The surface this binder covers is a mostly helical patch of chorismate mutase from Pseudomonadota, with hydrophobic side chains set among charged ones and loops alongside. The binder is a 92-residue minibinder. Every structure and outcome here comes from computation, and nothing has been measured.

Target sequence: MKTKLRKATFTASAAVLLGLMLAGNAQAHCDALDGPVITEARAALEAGDVTPLLKWVPAEDEAEIRRVFADVRDIRGEGEKVRKIADKHLFATLVKVHRASEGAPFTGIKPAGNIDPGLKAADAALSNGEIDQLIANITRKIETGIRERYDQAHNSLASADQSVKEGRHFVTDYVDYIHYVEAVHGAAGAGKHGH

Starting binder: SSEEEIRRKRERLIRLMDELYEAFRKGDREEFKRIFREMLRILEELPYVKGSILYVFIMFGRQLFRESREWGRGEDEEDEEDEEALERIMRR

Structure prediction before any mutation:
């Protein structure tokens, strides 16, 4: 009974959680306080030019972005506390509209410093053209991740028949190995987002 | 003085706006509603000033409030009363 329930739960939960984590990390990267949307918004406010921000939103939402940008610019010089709140209004509006265009709800701006280093490297590769290094790094991580989990499961398999406790240890390692392989294989086969 | 009282209320609204955003980000709906109502009470006591710092805070608060209602997924009589109070303030 527990083994059957654990198998079903682990399989479904692992696949769903990993898929959500990967998709959520990519969305969080664009929407984070240190992400590209907000980084450009800060520069736009300093320059007084809303135009670079408009690519993040659909054409029908440009008027809202222009209005909020102007309102924030009018008051942001009145003190540091006012500036932080006013700028955050523009950031929140941009992120909200951008997420809505992708069918996602707005739940706040993601904190800085939590962006996956791999996603930062992906942005850097677009800027500096070093795509081969990014690919090599990701490939190495996948190889290491599979190999480590295989070794762990293979090692615990050797003792799995000695007791129920050792059998459960192996099952834990086996589930970790299989779910990791499933997640990587599924991600590698995922289609591109539409235009 | 009246001017100093307005200044104190403005400063309190600035702090409440920070707290409101943090409650929103955490998904703490009850804390959000509590803070939002306190902001509404203060705003009822102030003259309306379109194109001012108060207007920007009202627009930001309104945006957060509308998003917060979507998280609730249901009609809430308190939310409707709060929306009506905000609209009255904005029309002044």
């Amino acid at each position: 009974m527990k083994t059957k329930l654990r198998k079903a739960t682990f399989t479904a939960s692992a696949a769903v959680l990993l898929g959500l984590m990967l998709a959520g990390n990519a969305q969080a990267h664009c929407d984070a306080l240190d992400g590209p949307v907000i980084t450009e918004a800060r520069a736009a406010l300093e320059a007084g030019d809303v135009t670079p921000l408009l690519k993040w939103v659909p054409a029908e939402d440009e008027a809202e972005i222009r209005r909020v940008f102007a309102d924030v610019r009018d008051i942001r010089g009145e003190g540091e506390k006012v500036r932080k709140i006013a700028d955050k209004h523009l950031f929140a509006t941009l992120v909200k509209v951008h997420r809505a265009s992708e069918g996602a709800p707005f739940t706040g701006i993601k904190p800085a410093g939590n962006i996956d280093p791999g996603l930062k490297a992906a942005d850097a590769a677009l800027s500096n053209g070093e795509i081969d290094q990014l690919i090599a790094n990701i490939t190495r991580k996948i190889e290491t991740g599979i190999r480590e989990r295989y070794d762990q499961a293979h090692n615990s398999l050797a003792s799995a028949d000695q007791s129920v406790k050792e059998g459960r240890h192996f099952v834990t390692d086996y589930v970790d190995y299989i779910h990791y392989v499933e997640a990587v294989h599924g991600a590698a086969g995922a289609g591109k987002h539409g235009h | 003085s009246s001017e100093e009282e307005i200044r104190r209320k403005r400063e309190r609204l600035i702090r409440l706006m920070d707290e409101l955003y943090e409650a929103f980000r955490k998904g703490d709906r009850e804390e959000f509603k509590r803070i939002f109502r306190e902001m509404l009470r203060i705003l009822e006591e102030l003259p309306y000033v379109k194109g001012s710092i108060l207007y920007v805070f009202i627009m930001f608060g309104r945006q957060l409030f509308r998003e917060s209602r979507e998280w609730g997924r249901g009609e809430d009589e308190e939310d409707e009363e709060d929306e009506e109070a905000l609209e009255r303030i904005m029309r002044r």

Each step makes one or more mutations in the binder and compares the result with the parent, the best design so far.

Q: What does W71Q, in the binder's helix 3, do?

A: Computed binding goes down sharply. In the parent, W71 rests against T107 in a target loop, but with glutamine the model finds no reliable placement for the binder. The broad indole ring probably supplies packing that a smaller, polar amide cannot.

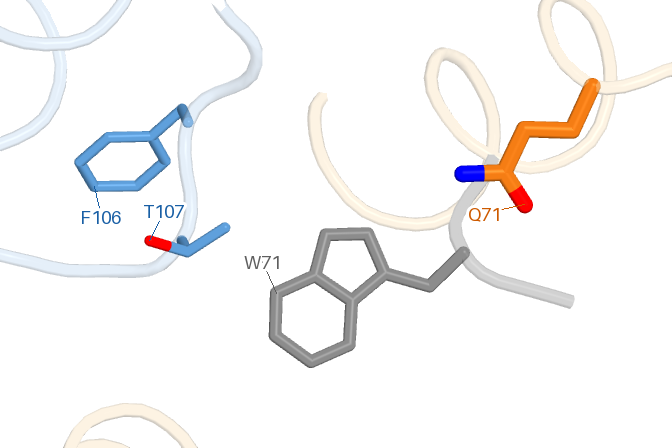
W71Q, laid onto the parent's pose near target F106 and T107, with the old side chain gray, the new one orange and target residues blue. Only one of the repeated predictions is pictured each time, with dashes for its possible hydrogen bonds; the description keeps to bonds found in a majority of the models.

Q: How does R25K, in helix 1, compare?

A: It scores far below the parent. R25 only grazes target T107 and I109, and lysine keeps the positive charge, yet the binding pose becomes uncertain. Such light contacts do not explain so large a drop.

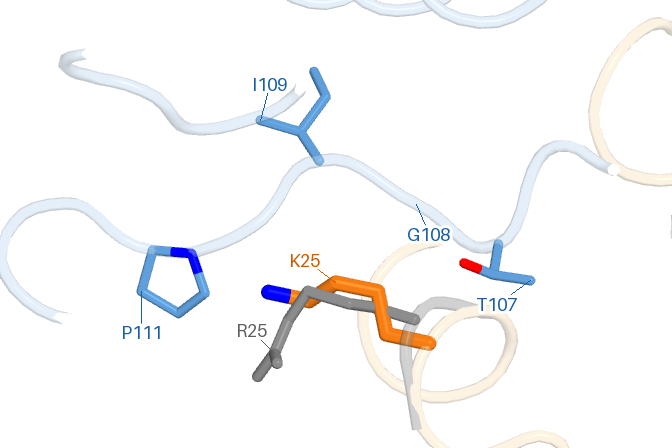
R25K beside target T107, G108, I109 and P111.

Q: What happens with F60N, in helix 3?

A: The variant is much less likely to bind, by the model. The F60 ring lies against target K88, H89 and A92, and with asparagine no convincing complex forms. A short amide presumably cannot cover the nonpolar surface these residues offer.

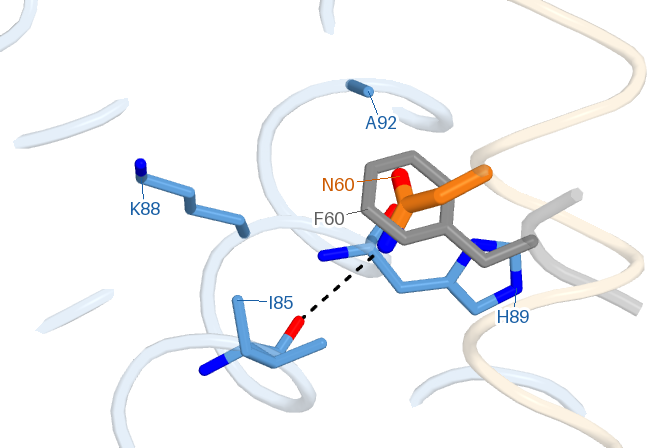
F60N with target I85, K88, H89 and A92.

Q: And D18E, in helix 1?

A: Computed binding stays about level, so the parent is kept. Either acid leans on target I85, suggesting room for the extra methylene. Elsewhere, binder Q63 gains a hydrogen bond to target H89 but leaves target K96, and binder I14 slips off I85.

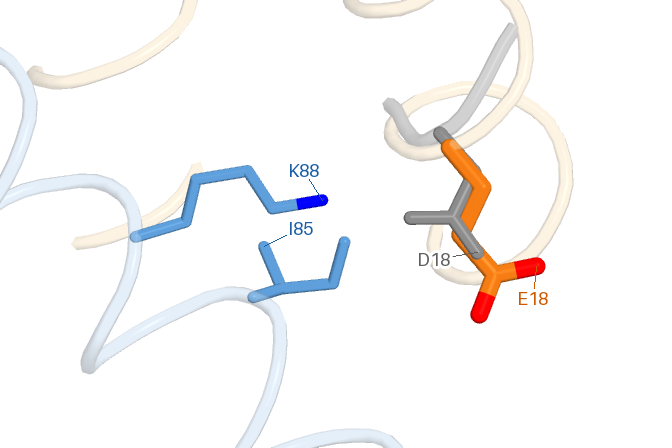
D18E near target I85 and K88.

Q: What does reversing a helix 1 charge with R15D do?

A: The design is predicted to bind more tightly and becomes the parent. R15 has no lasting contact with the target, whereas D15 forms a salt bridge with target K81, a plausible source of the gain. Binder F57 also picks up target V82 and binder F60 picks up I85, while binder Q63 loses K96.

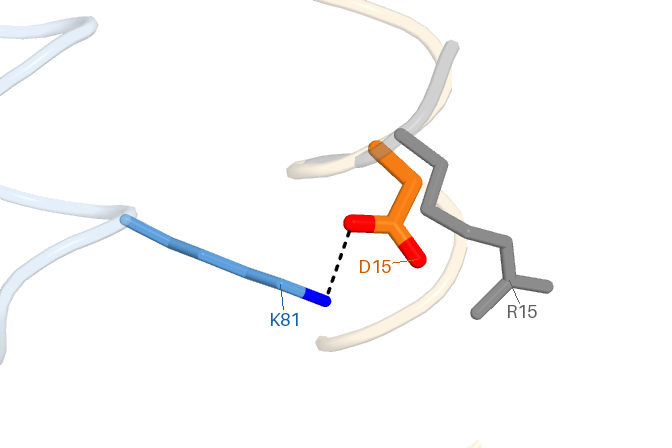
R15D and target K81.

Q: How does S52T, in helix 3, fare?

A: It comes out ahead in the prediction and is carried forward. Threonine adds a methyl group while keeping the hydroxyl. Neither residue touches the target consistently at this stage, so the contacts leave the gain unexplained.

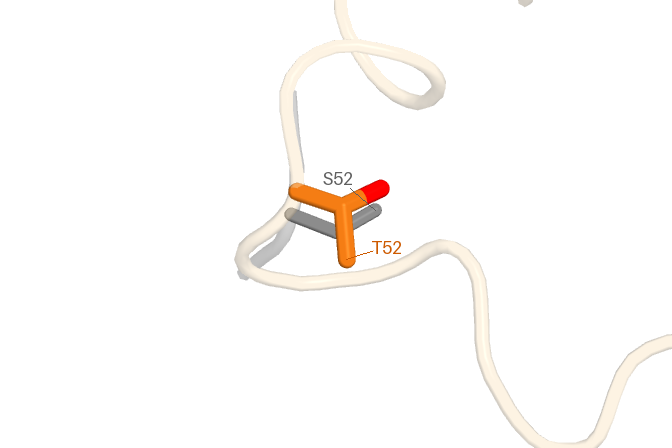
S52T, with no target residue close enough to be drawn.

Q: What about I53L, next door?

A: Computed binding goes down. Binder I53 sits against target I75 and E78, while leucine meets I75 and V82. New contacts appear, including a salt bridge from binder R10 to E78, but binder F57 loses target I75, V82 and A86. Moving the side chain's branch point may unsettle the packing around it.

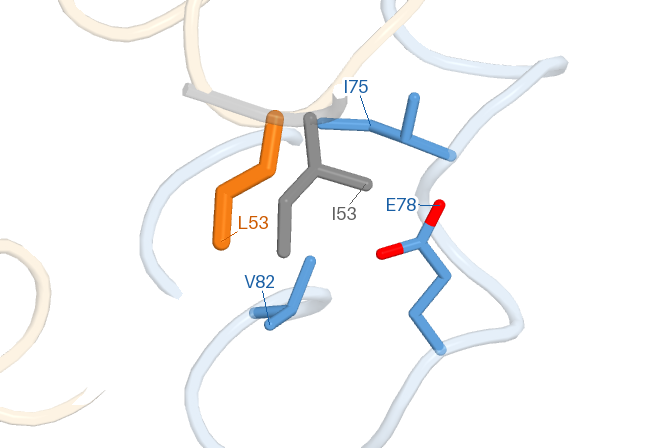
I53L among target I75, E78 and V82.

Q: What follows from F60L+W71N?

A: The pair scores far below the parent. The binder gives up the ring against target K88, H89 and A92 and the ring against T107, and no dependable pose remains. The result fits the earlier losses at both positions, though the two effects cannot be separated.

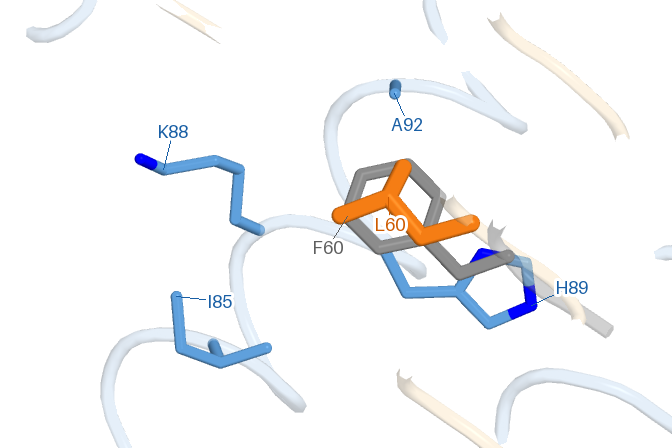
F60L with target I85, K88, H89 and A92.

Q: How does M59L+F60M, in helix 3, turn out?

A: It falls far behind in the prediction, and the model cannot settle on a complex. In the parent, M59 just brushes target R67 and H89, while F60 sits firmly on K88, H89 and A92. Flexible methionine may be a poor substitute for a flat ring, but M59L could also contribute.

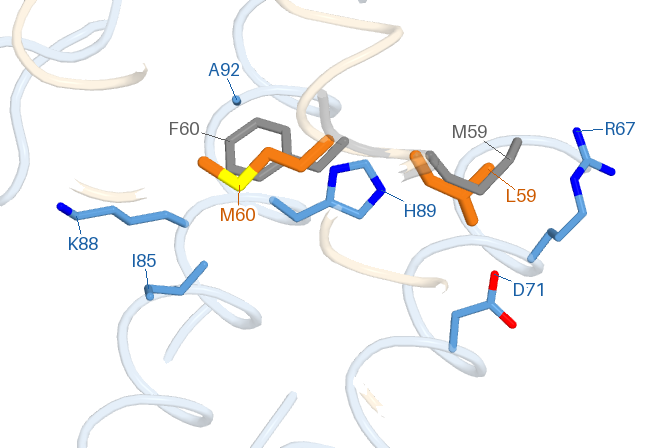
M59L+F60M near target R67, D71, K88, H89 and A92.

Q: What does Y55K, in helix 3, do?

A: This variant is predicted to bind more weakly. Y55 has no regular partner on the target here, while K55 lies against target D71 and forms a salt bridge with it. Binder T52 and I14 gain contacts too, but binder F57 loses target I75, V82 and A86. In this parent, the lost packing may outweigh the new charge pair.

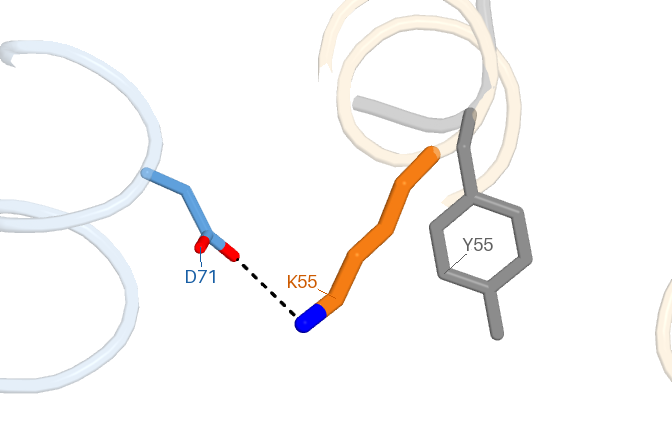
Y55K and target D71.

Q: What is the effect of V56Y, one position along?

A: It scores below the parent. Both valine and tyrosine contact target D71 and I75, so the larger ring finds no new partner. Its bulk may fit less well, although the contacts show no clear cause.

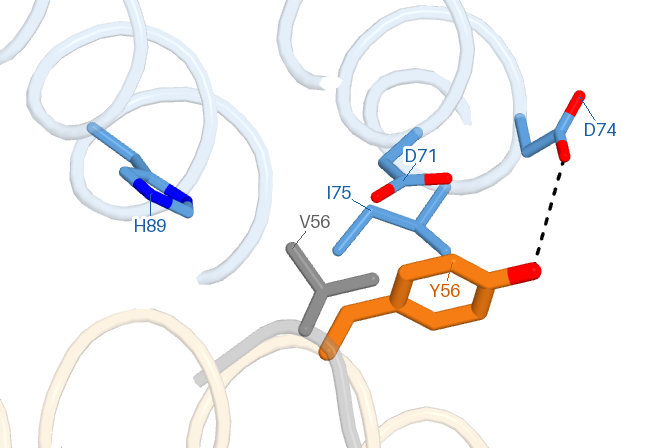
V56Y beside target D71, D74, I75 and H89.

Q: How does Q63T+E70L, both in helix 3, compare?

A: Computed binding goes up, and both mutations enter the parent. Q63 hydrogen-bonds to target T93, whereas the shorter T63 only skims target H89 and K96. Position 70 stays clear of steady contact with either side chain.

Binder I14 gains target I85 and binder V56 gains A86, while the salt bridges from binder D15 and D18 to target K81 and K88 disappear, as does binder F57's contact with I75. This mixed exchange offers no clear explanation, and neither mutation can take the credit alone.

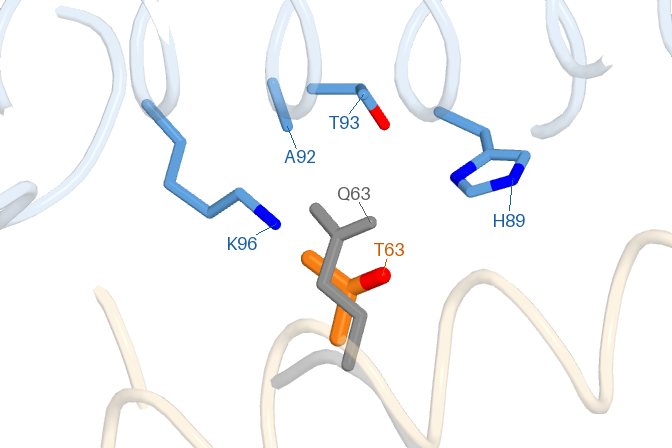
Q63T with target H89, A92, T93 and K96.

Q: What happens with V56I+F60L?

A: By the model, this design is far less likely to bind. Binder I56 keeps target I75 and A86 and trades D71 for I85 and H89. L60 still touches target K88 and H89 but misses I85 and A92, which phenylalanine reaches. Added contacts from binder D18 and Y21 do not rescue it. Losing the ring is the likelier cause, given the other position 60 variants, but V56I is not tested alone.

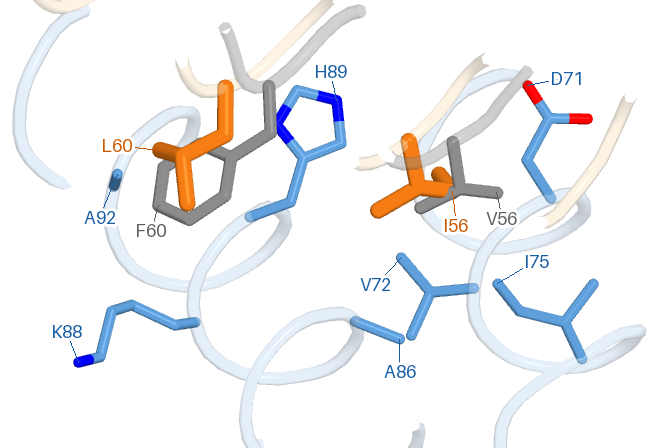
V56I+F60L among target D71, I75, A86, K88, H89 and A92.

Q: What does Y55K+F57I, in helix 3, give?

A: The pair comes out ahead in the prediction and becomes the parent. Y55 by now rests on target D71, and K55 adds a salt bridge to that contact. I57, like F57, meets target I85. Binder D15 regains its bridge to target K81 and binder D18 pairs with K84, while binder I53 and V56 shed some packing.

Y55K alone lowers computed binding in an earlier parent, so its value seems to depend on its surroundings. Either F57I or the intervening Q63T+E70L could make the difference.

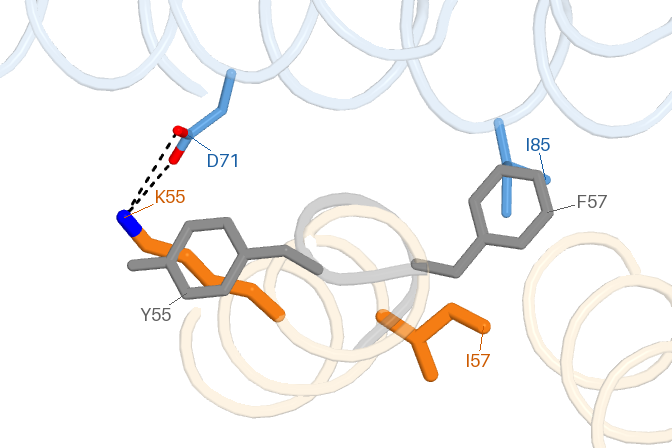
Y55K+F57I with target D71 and I85.

Q: And K26R+M59E, spanning helices 1 and 3?

A: The prediction hardly moves, and neither mutation is kept. Position 26 has no persistent target contact as lysine or arginine. M59 lightly touches target H89, while E59 puts a negative charge near target D71, with no evident net cost for the pair.

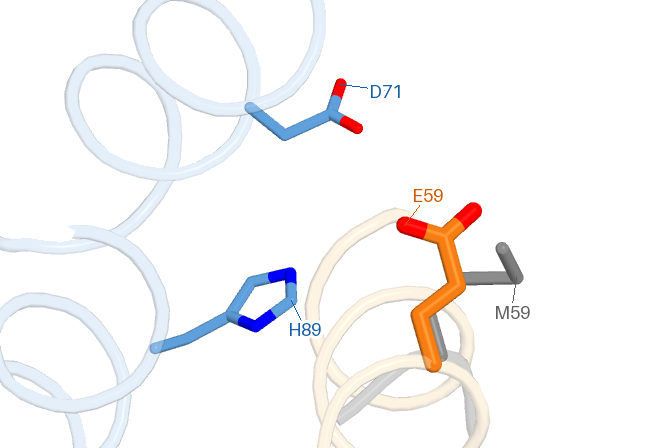
M59E near target D71 and H89.

Q: How does I53L fare in the current parent?

A: It scores about even and is not adopted. Leucine keeps target V82 but loses I75, and binder V56 regains target D71. The earlier penalty does not recur, perhaps because position 57 no longer has the wider packing that was lost then.

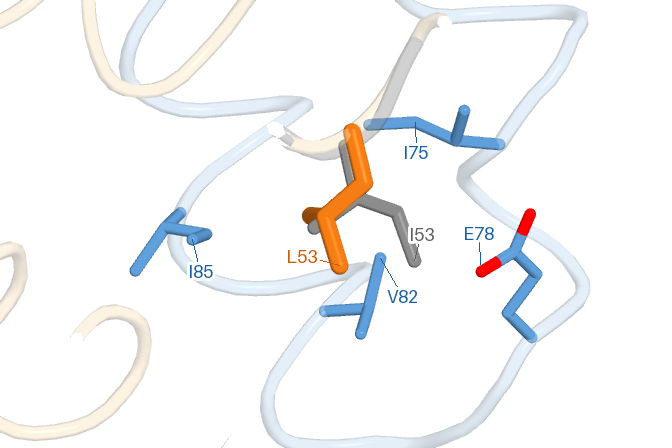
I53L with target I75, E78, V82 and I85.

Q: What does M59E do alone?

A: Computed binding is essentially unchanged, and the parent stays. In place of methionine's faint contact with target H89, glutamate forms a salt bridge with target R67. It also sits near the like-charged target D71, and binder K55 comes close to R67, so attraction and repulsion may cancel.

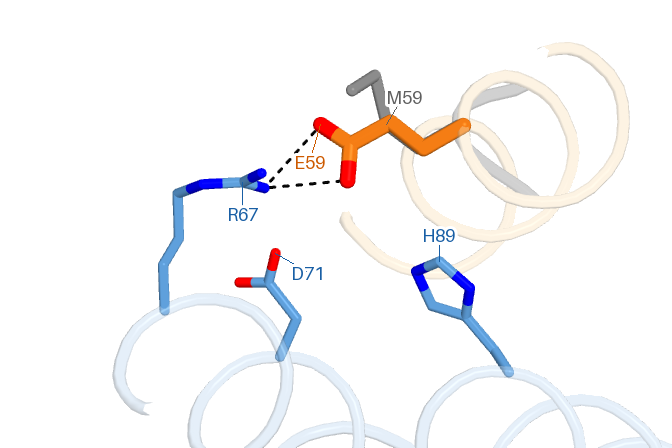
M59E with target R67, D71 and H89.

The best design overall carries R15D+S52T+Y55K+F57I+Q63T+E70L. It is predicted to bind far more tightly than the starting binder, and its interface is modelled with confidence.

Final binder: SSEEEIRRKRERLIDLMDELYEAFRKGDREEFKRIFREMLRILEELPYVKGTILKVIIMFGRTLFRESRLWGRGEDEEDEEDEEALERIMRR

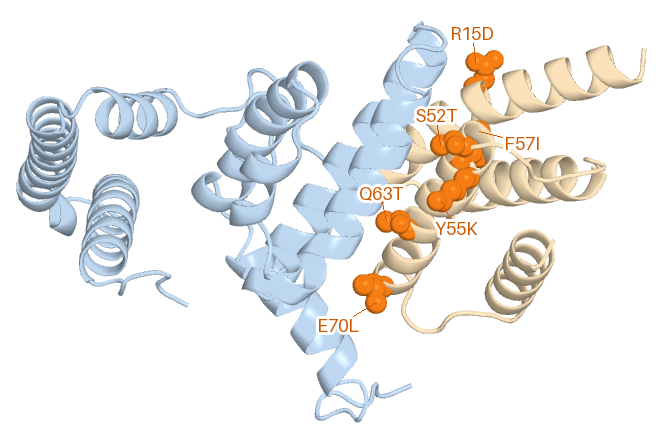
The whole final complex, with the target pale blue, the binder pale orange and side chains that differ from the start as orange spheres.

Against this target, the predictions favor a hydrophobic center supplied by helices 1 and 3. Binder I14, M17 and I57 gather on target I85, binder I53 covers I75 and V82, and binder V56 meets I75 and H89. Binder F60 lies across target K88, H89 and A92, and every variant lacking that ring scores far below its parent. At the target loop, binder F24 covers F106 to G108, W71 rests on T107, and Y21 hydrogen-bonds to the backbone of I109.

Around that center, the predictions favor complementary charges. Binder D15, D18 and E22 pair with target K81, K84 and K88, and binder K55 pairs with target D71 in the final setting. Threonine suits binder position 52, where it ends up against target D71 and I75 and hydrogen-bonds to D74.

The predictions argue against replacing F60, putting a small polar residue at 71, swapping R25 for lysine or placing tyrosine at 56. They also suggest judging each new salt bridge by the packing it may displace and the like charges it brings together.